The target was a type II toxin-antitoxin system PemK/MazF family toxin from Alphaproteobacteria.

Target sequence: MAFDAVTTGSVIGYPYLWRREALAGETAGRKERPVAVAVRLVRPAGDQLILLAITTRQPSGGAGVEIPWPEKQRAGLDVDKRLWIIVSECNFDVVGLSFHLSPSAPLGRFSGSYMKVLREALAQAGGLSLSVSRLE

Starting minibinder sequence: SKEEKEFIEREWELITSILAILRKRRIASGGTFSVSREELRKIFEEFLKIFGMDDYTDEEVEDAFEQLWELYKIFIKNR

Predicted complex (target, then binder):
């Protein structure tokens, strides 16, 4: 269907909106950054995406998971930089209703084993409950 | 449509509110707390009343519960 290449574990360019920015009243997309698709959930009204920011800034303990070298390579990320996935917050979006999804192909995709690590970290940090809706 | 987007966002708020409570209980239990599908259904129905979602169709209620159950399995029950 629409955006079929974007699956759970994909890394895509996306104008991620930080929760602190959303709380300050910002609604405009930022410049694109790499984000991880934590889950794509099939729904009648359009698939739901949970999106996690990838950053070069080391987060405080428990707020992020460092991306190991083999996973950076699979994901199409810069292997020469230390990178973290933020798990203390997320963006929520819906395929077909989003103004923010790009038609560009994903940068790459994390392995299933790393996605299990990421899912556990997201659950432990509670980032699913601190979501920013990108539906306007 | 605006109405469609508002419906999806309110549903998401309902689901994430329930998940937040279950996450807190699981952490407080040292990882042993869980609920069956039937128990989760009962919790979900109480939250529908709290959120004032009495006017949802049966199909909408079932779709929302399935979403809640899938997210619970992915993010709470299994780790």
């Amino acid at each position: 269907m629409a955006f079929d290449a974007v699956t759970t574990g994909s890394v895509i360019g996306y104008p991620y909106l930080w929760r602190r920015e959303a709380l300050a009243g910002e609604t405009a997309g930022r410049k694109e950054r790499p984000v991880a698709v934590a889950v794509r959930l099939v729904r009648p009204a359009g698939d739901q995406l949970i999106l996690l920011a990838i950053t070069t800034r080391q987060p405080s303990g428990g707020a992020g998971v460092e991306i190991p070298w083999p996973e950076k390579q699979r994901a199409g990320l810069d292997v020469d930089k230390r990178l973290w996935i933020i798990v203390s917050e997320c963006n929520f979006d819906v395929v077909g209703l989003s103004f923010h999804l790009s038609p560009s192909a994903p940068l790459g995709r994390f392995s299933g084993s790393y996605m299990k690590v990421l899912r556990e970290a997201l659950a432990q940090a509670g980032g699913l409950s601190l979501s920013v809706s990108r539906l306007e | 449509s605006k109405e469609e987007k508002e419906f999806i966002e309110r549903e998401w708020e309902l689901i994430t509110s329930i998940l937040a409570i279950l996450r807190k209980r699981r952490i407080a239990s040292g990882g042993t707390f869980s609920v069956s599908r039937e128990e989760l259904r009962k919790i979900f129905e109480e939250f529908l009343k709290i959120f004032g979602m009495d006017d949802y169709t049966d199909e909408e209620v079932e779709d929302a519960f399935e979403q809640l159950w899938e997210l619970y399995k992915i993010f709470i029950k299994n780790r």

All structures and changes in binding described here were computed, not measured.

Given Trp12Glu + Gln67Glu + Phe75Tyr, the first variant was expected to fall far short of the starting design in binding. In helix 1 of the binder, Trp12 had lain against the target's Ile50, Phe92 and Leu128 and hydrogen-bonded to Ser131. In helix 3, Gln67 had met the target's Arg43 and Gln48, and Phe75 its Val39, Arg119, Leu122 and Leu128. The variant could not be placed reliably. Polar groups may have suited the greasy surfaces poorly, but no single replacement could be blamed, and the starting design remained the incumbent.

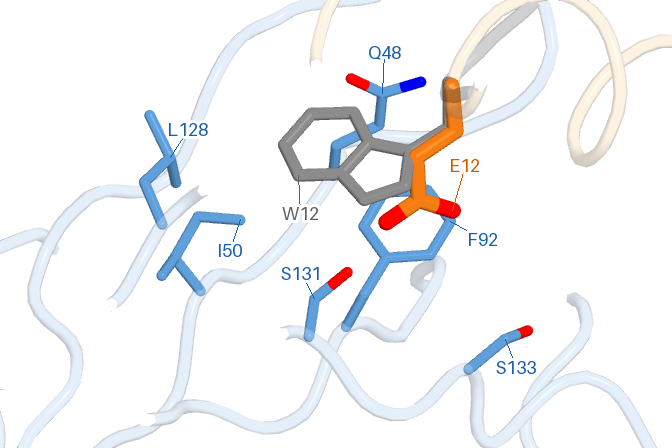
Trp12Glu laid onto the earlier pose near Ile50, Phe92, Leu128 and Ser131, with the old side chain gray, the new one orange and target residues blue. Dashes in these pictures mark polar contacts in a single prediction; some don't hold up in repeat predictions, and the text doesn't count them.

The predicted interaction of the Thr32Lys variant kept about the strength of the incumbent's. Neither side chain at this binder loop position held a lasting contact with the target. Elsewhere, the binder's Lys5 reached the target's Leu135, and its Glu9 came near the target's like-charged Glu136. The replacement was not kept.

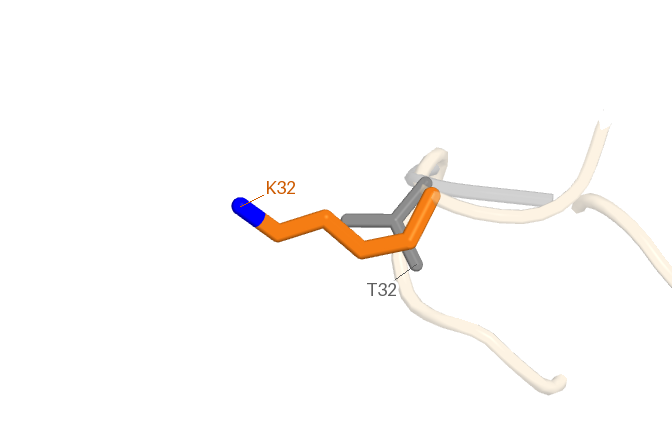
Thr32Lys, with no target residue close enough to draw.

The next step brought Glu4Lys, which tended to improve predicted binding. Near the start of helix 1, the glutamate had only grazed the target's Ala45 and Leu97, whereas lysine settled against both. Its longer hydrocarbon stem probably made a better partner for these nonpolar residues. This variant became the incumbent.

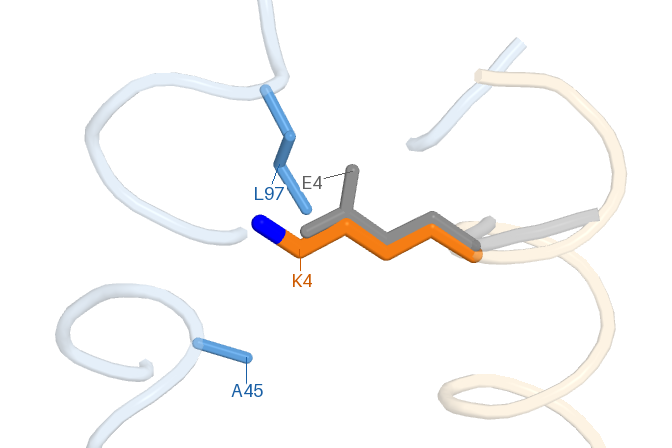
Glu4Lys beside the target's Ala45 and Leu97.

With Trp12Phe, the variant was expected to bind less well than the incumbent. Phenylalanine kept the contact with the target's Phe92 but left Ile50 and Leu128 and, lacking the indole NH, made no hydrogen bond to Ser131. The binder's Gln67 also lost a hydrogen bond to the target's Arg43. Either change might have mattered in this setting, and tryptophan stayed.

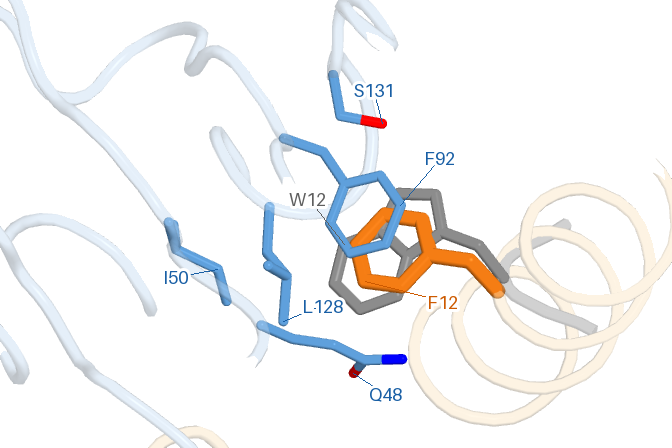
Trp12Phe among the target's Ile50, Phe92, Leu128 and Ser131.

The modelled interaction of Phe7Lys + Glu9Lys + Gln67Thr gained strength over the incumbent's. Position 7 had no stable contact before or after. Lys9 still rested on the target's Leu135 but gave up the glutamate's packing and hydrogen bond with Ser133. Thr67 retained a hydrogen bond to the target's Arg43 while losing the one to Gln48 and the packing against Leu41 and Arg43. The binder's Glu11 also lost its salt bridge to that arginine. These losses did not explain the gain, although removing Glu9 may have eased repulsion near the target's Glu136. All three replacements were carried forward, with none singled out for credit.

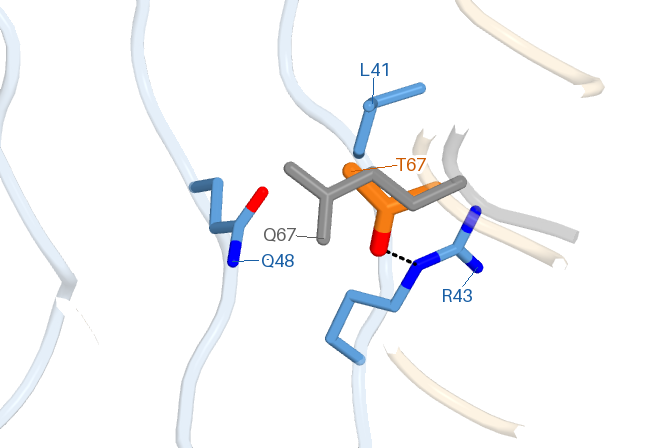
Gln67Thr near the target's Leu41, Arg43 and Gln48.

Then came Lys5Tyr, which tended to worsen computed binding. The lysine in helix 1 had lain against the target's Leu97 and Leu135. Tyrosine kept both, reached Phe99 and Glu136, and hydrogen-bonded to the backbone of Leu97. The wider contact did not account for the result; losing a positive charge near the target's acidic end was one possible cost. Lys5 was retained.

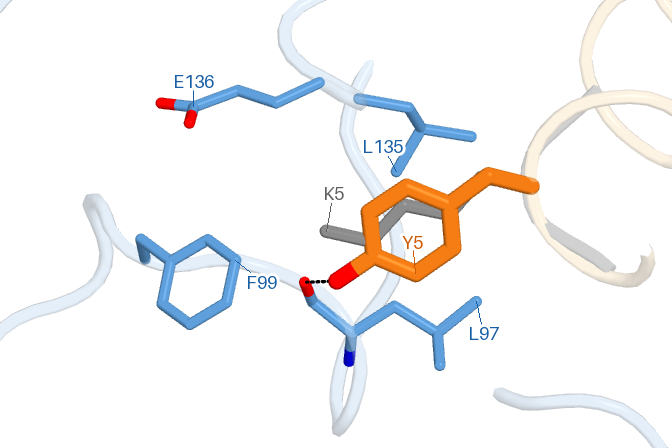
Lys5Tyr with the target's Leu97, Phe99, Leu135 and Glu136.

Given Arg23Met + Ile74Trp, the variant was expected to trail the incumbent. Arg23 in helix 1 had hydrogen-bonded to the target's backbone at Ala123 and Gln124 and leaned on Gly126, and methionine held none of this. In helix 3, Ile74 had only brushed the target, while Trp74 covered its Ala38, Val39, Arg119 and Leu122 and made a backbone hydrogen bond with Arg119. The binder's Phe75 exchanged the target's Val39 for Ala123. Arginine suits the exposed carbonyls at a helix end, so its loss plausibly outweighed the new packing, though crowding by tryptophan could not be excluded. The pair was discarded.

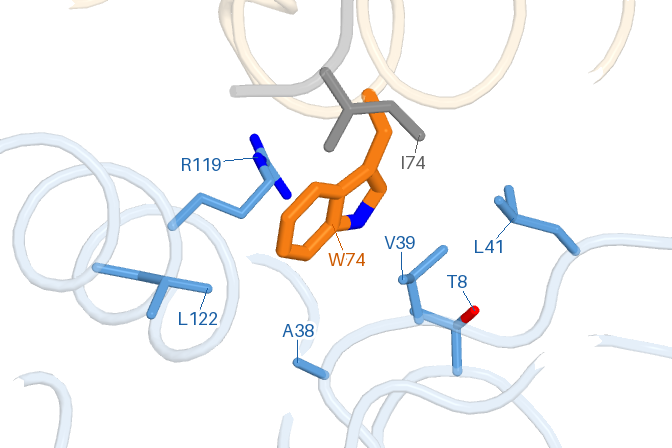
Ile74Trp near the target's Ala38, Val39, Arg119 and Leu122.

The predicted interaction of the Glu11Ala variant grew stronger than the incumbent's. The glutamate in helix 1 had hydrogen-bonded to the target's Gln48, while alanine made no lasting contact, and the binder's Lys5 slipped off the target's Leu135. The contacts offered no explanation. Perhaps the hydrogen bond had not repaid the cost of stripping water from a carboxylate, or alanine steadied the helix. This variant became the incumbent.

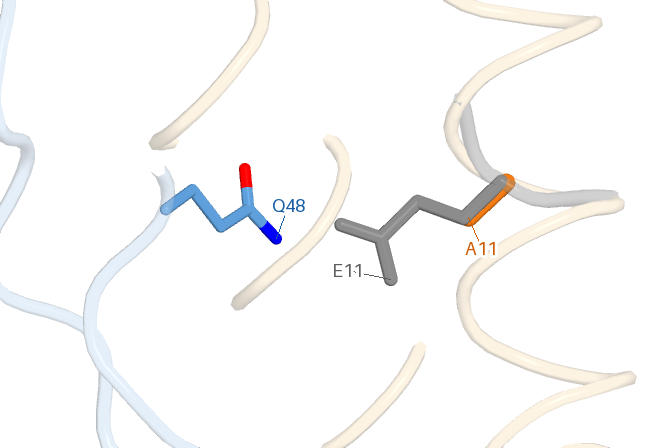
Glu11Ala opposite the target's Gln48.

The combination Ile8Val + Trp12Phe + Phe75Met tended to worsen predicted binding greatly. Val8 kept isoleucine's contacts with the target's Phe92 and Leu135. Phe12 touched the target's Ile50, Phe92 and Ser131 but lost Leu128 and the hydrogen bond. Met75 merely skimmed the target's Ala123 and Leu128, largely vacating the ring's site, and the binder's Asp63 lost its salt bridge to the target's Arg43. Shrinking several hydrophobic side chains at once probably loosened the fit, and the incumbent stood.

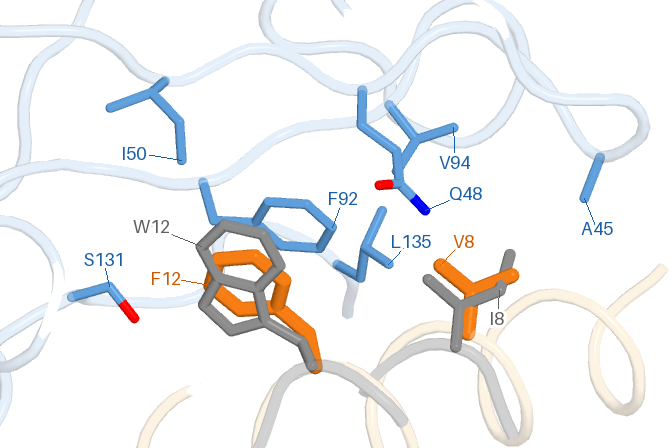
Ile8Val + Trp12Phe near the target's Ile50, Phe92, Ser131 and Leu135.

With Trp12Asn, the variant was expected to roughly equal the incumbent in binding. Asparagine kept only the target's Phe92 from among tryptophan's partners, and the binder's Asp63 left the target's Pro44. The contacts did not explain this tolerance, which suggested that the large ring was less essential than it looked. The replacement was not adopted.

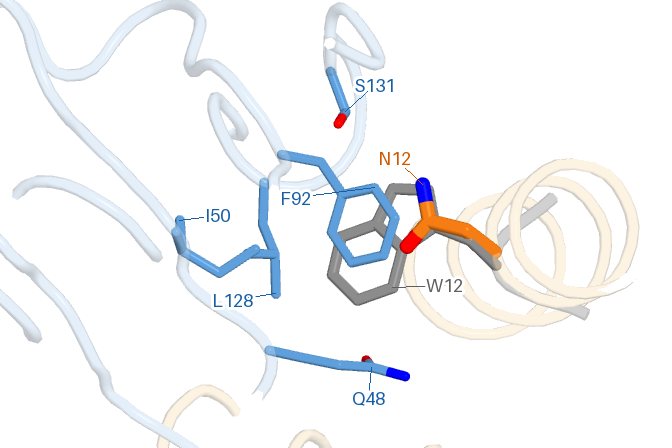
Trp12Asn among the target's Ile50, Phe92, Leu128 and Ser131.

The modelled interaction of Thr16Val stayed about as strong as the incumbent's. The threonine in helix 1 had glanced off the target's Leu128 and Ser129, and the similarly shaped valine added only a faint touch on Ser131. Exchanging hydroxyl for methyl apparently mattered little at this fringe, and Thr16 stayed.

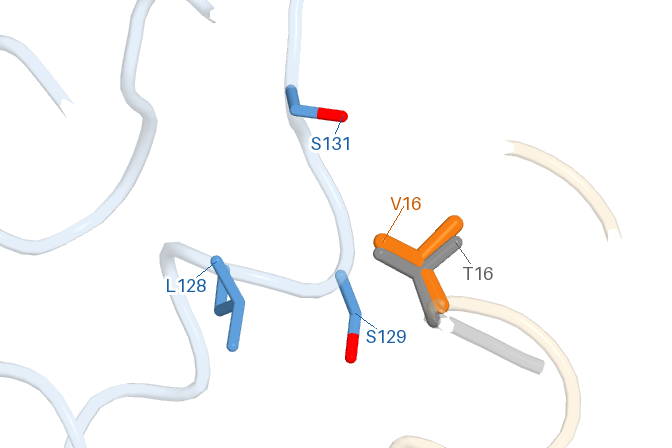
Thr16Val near the target's Leu128, Ser129 and Ser131.

Another step introduced Ile8Leu, which tended to leave computed binding alone. The side chain moved from the target's Phe92 and Leu135 to its Ala45 and Val94, seemingly trading one hydrophobic patch for a comparable one. The incumbent kept isoleucine.

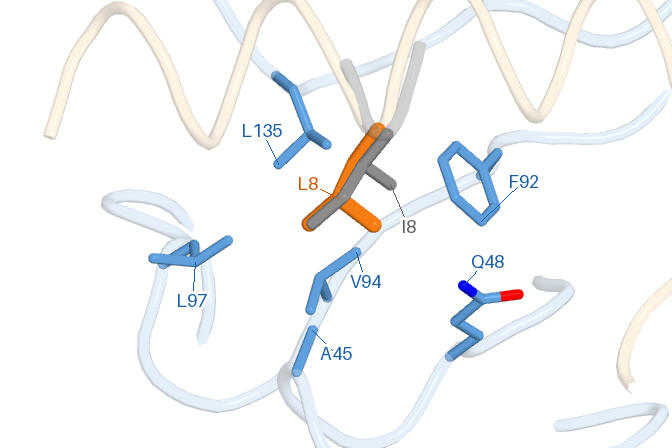
Ile8Leu among the target's Ala45, Phe92, Val94 and Leu135.

Given Lys4Leu + Lys9Met + Thr67Tyr, the variant was expected to bind far less well than the incumbent. Leu4 still met the target's Ala45 and Leu97 but lacked lysine's hydrogen bond to the Ala45 backbone. Met9 added the target's Ser133 to the existing Leu135 contact. Tyr67 spread over the target's Leu41, Arg43 and Gln48, hydrogen-bonding to Gln48 in place of Arg43. The lost hydrogen bonds, the lost charges or the bulky ring could each have been responsible, and none of the replacements was kept.

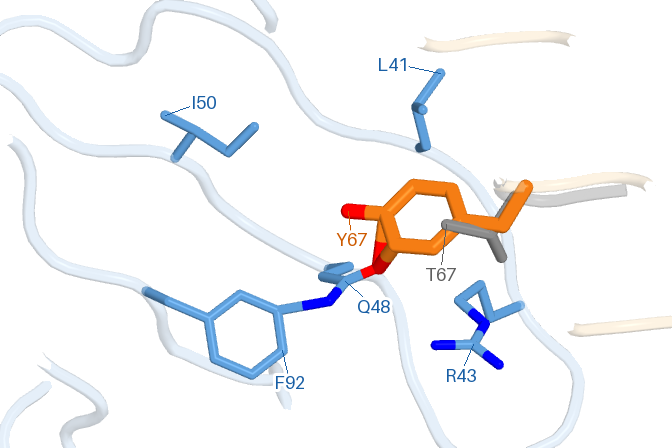
Thr67Tyr near the target's Leu41, Arg43 and Gln48.

The predicted interaction of the Glu70Gln variant held at about the incumbent's strength. The neutral amide in helix 3 sat more fully on the target's Leu41, which glutamate had scarcely reached, and the binder's Glu66 came against the target's Arg43. These additions evidently counted for little, and Glu70 remained.

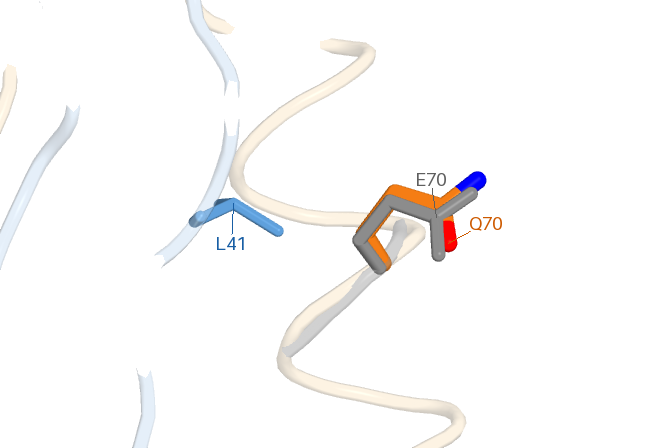
Glu70Gln beside the target's Leu41.

Next came Ile8Met + Leu71Ser + Phe75Val, which tended to weaken modelled binding sharply. Met8 shifted from the target's Phe92 and Leu135 to Ala45, Gln48 and Val94. Ser71 only grazed the target's Leu41, where leucine had packed, and Val75 kept the target's Leu122 and Leu128 but lost Val39 and Arg119. The binder's Thr67 also lost its hydrogen bond to the target's Arg43. Since a similar shift by Leu8 had been tolerated, the smaller side chains in helix 3 were the likelier cause. The incumbent was unchanged.

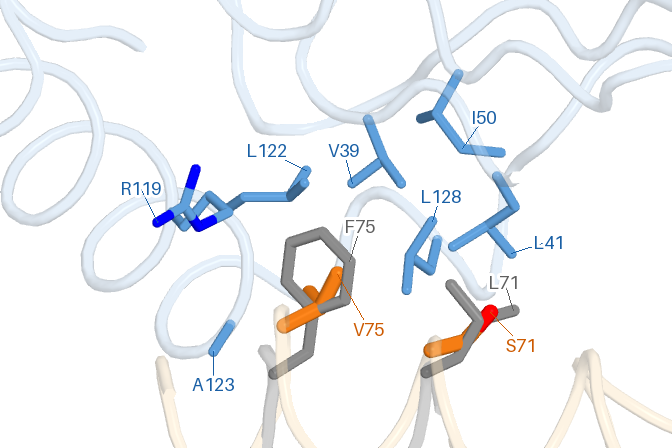
Leu71Ser + Phe75Val facing the target's Val39, Leu41, Arg119, Leu122 and Leu128.

With Asp54Thr + Arg79Gln, the variant was expected to surpass the incumbent in binding. Loop position 54 made no persistent contact in either form. At the binder's C terminus, glutamine kept the target's Ala123, gave up arginine's hydrogen bond to Gln124 and gained packing on Glu120. It may have fitted this target helix better, but an indirect effect of Thr54 was also possible. Both were carried forward.

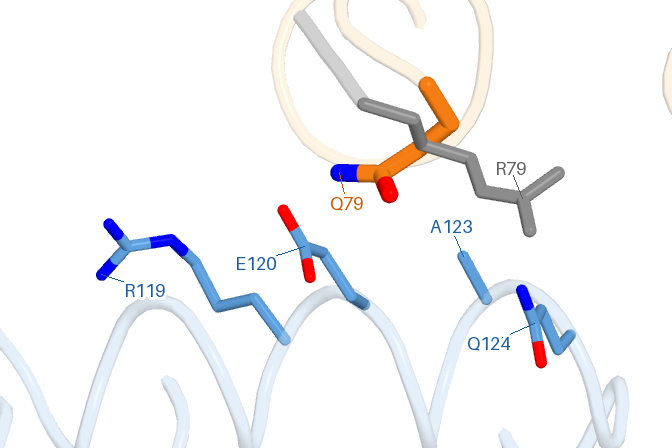
Arg79Gln near the target's Glu120, Ala123 and Gln124.

The computed interaction of Trp12Phe, in this newer background, kept about the incumbent's strength. Phenylalanine held the target's Ile50 and Phe92 but lost Leu128 and Ser131. Meanwhile, the binder's Leu71 reached the target's Leu128, and its Thr67 hydrogen-bonded to the target's Gln48. These gains may have offset the loss, so the replacement's earlier cost appeared to depend on its surroundings. Trp12 was retained.

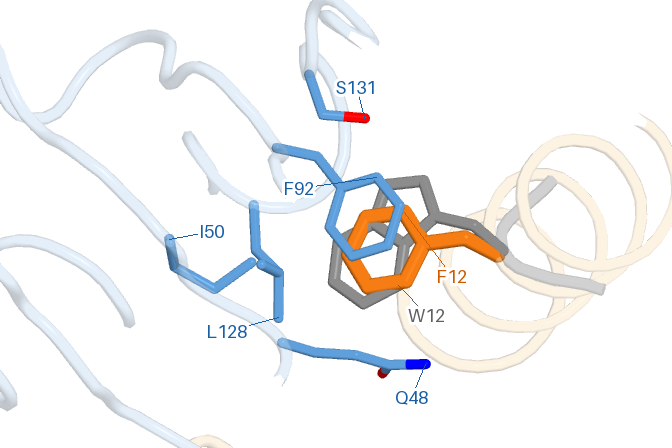
Trp12Phe with the target's Gln48, Ile50, Phe92, Leu128 and Ser131.

A further step made Lys9Ala, which tended to leave predicted binding as it was. By then lysine only skimmed the target's Ser133 and Leu135, as did alanine. A positive charge here therefore seemed dispensable, though the incumbent kept it.

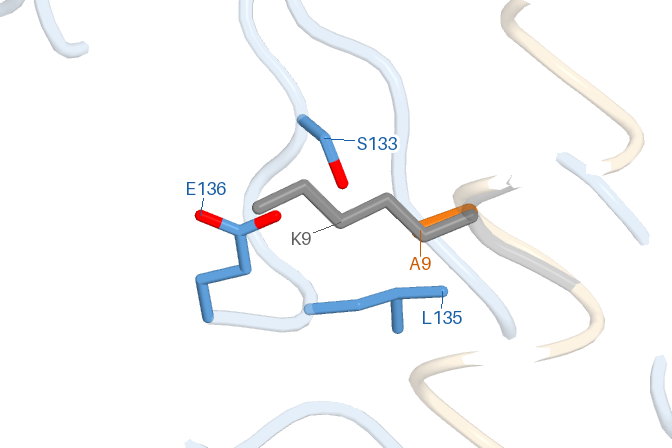
Lys9Ala near the target's Ser133, Leu135 and Glu136.

Given Thr16Ile, the variant was expected to about match the incumbent. Both side chains just brushed the target's Leu128, Ser129 and Ser131, while the binder's Thr67 gained a hydrogen bond to the target's Gln48. Like valine, isoleucine apparently found little to grip, and it was not adopted.

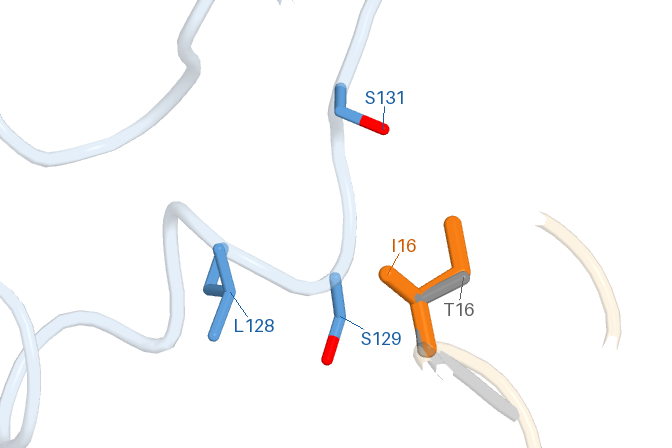
Thr16Ile near the target's Leu128, Ser129 and Ser131.

The best design thus carried Glu4Lys + Phe7Lys + Glu9Lys + Glu11Ala + Asp54Thr + Gln67Thr + Arg79Gln. Its interface was modelled with confidence, and it was predicted to bind far better than the starting design.

Final sequence: SKEKKEKIKRAWELITSILAILRKRRIASGGTFSVSREELRKIFEEFLKIFGMTDYTDEEVEDAFETLWELYKIFIKNQ

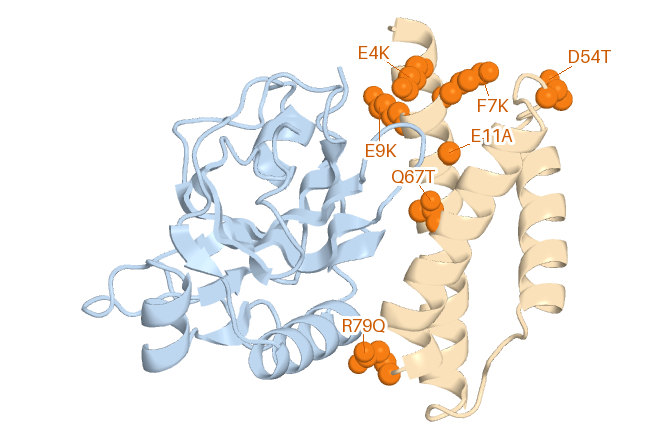
The final complex, with the target pale blue, the binder pale orange and side chains that differ from the start shown as orange spheres.

The predictions favored a hydrophobic center supplied by binder helices 1 and 3. Phe75 covered the target's Val39, Leu122 and Leu128, and Leu71 its Leu41. Every variant that altered either was expected to bind far worse, although each carried other replacements too. Position 8 accepted isoleucine or leucine. Trp12, against the target's Ile50, Phe92, Leu128 and Ser131, was never bettered, but smaller residues sometimes matched it.

Around this center, the predictions favored lysines at binder positions 4 and 5 near the target's Ala45 and Leu97, and alanine over glutamate at 11. The best design also placed Arg23 on the target's backbone at Ala123 and Gln124, Asp63 and Thr67 against its Arg43, and Gln79 against its Glu120 and Ala123, though none of these was tested alone. Binder positions 16, 32 and 70, and alanine at 9, offered little gain. The predictions argued against shrinking several central side chains together, and against adding aromatic bulk at 5 or, less certainly, at 67 and 74, where broader contact came with weaker computed binding.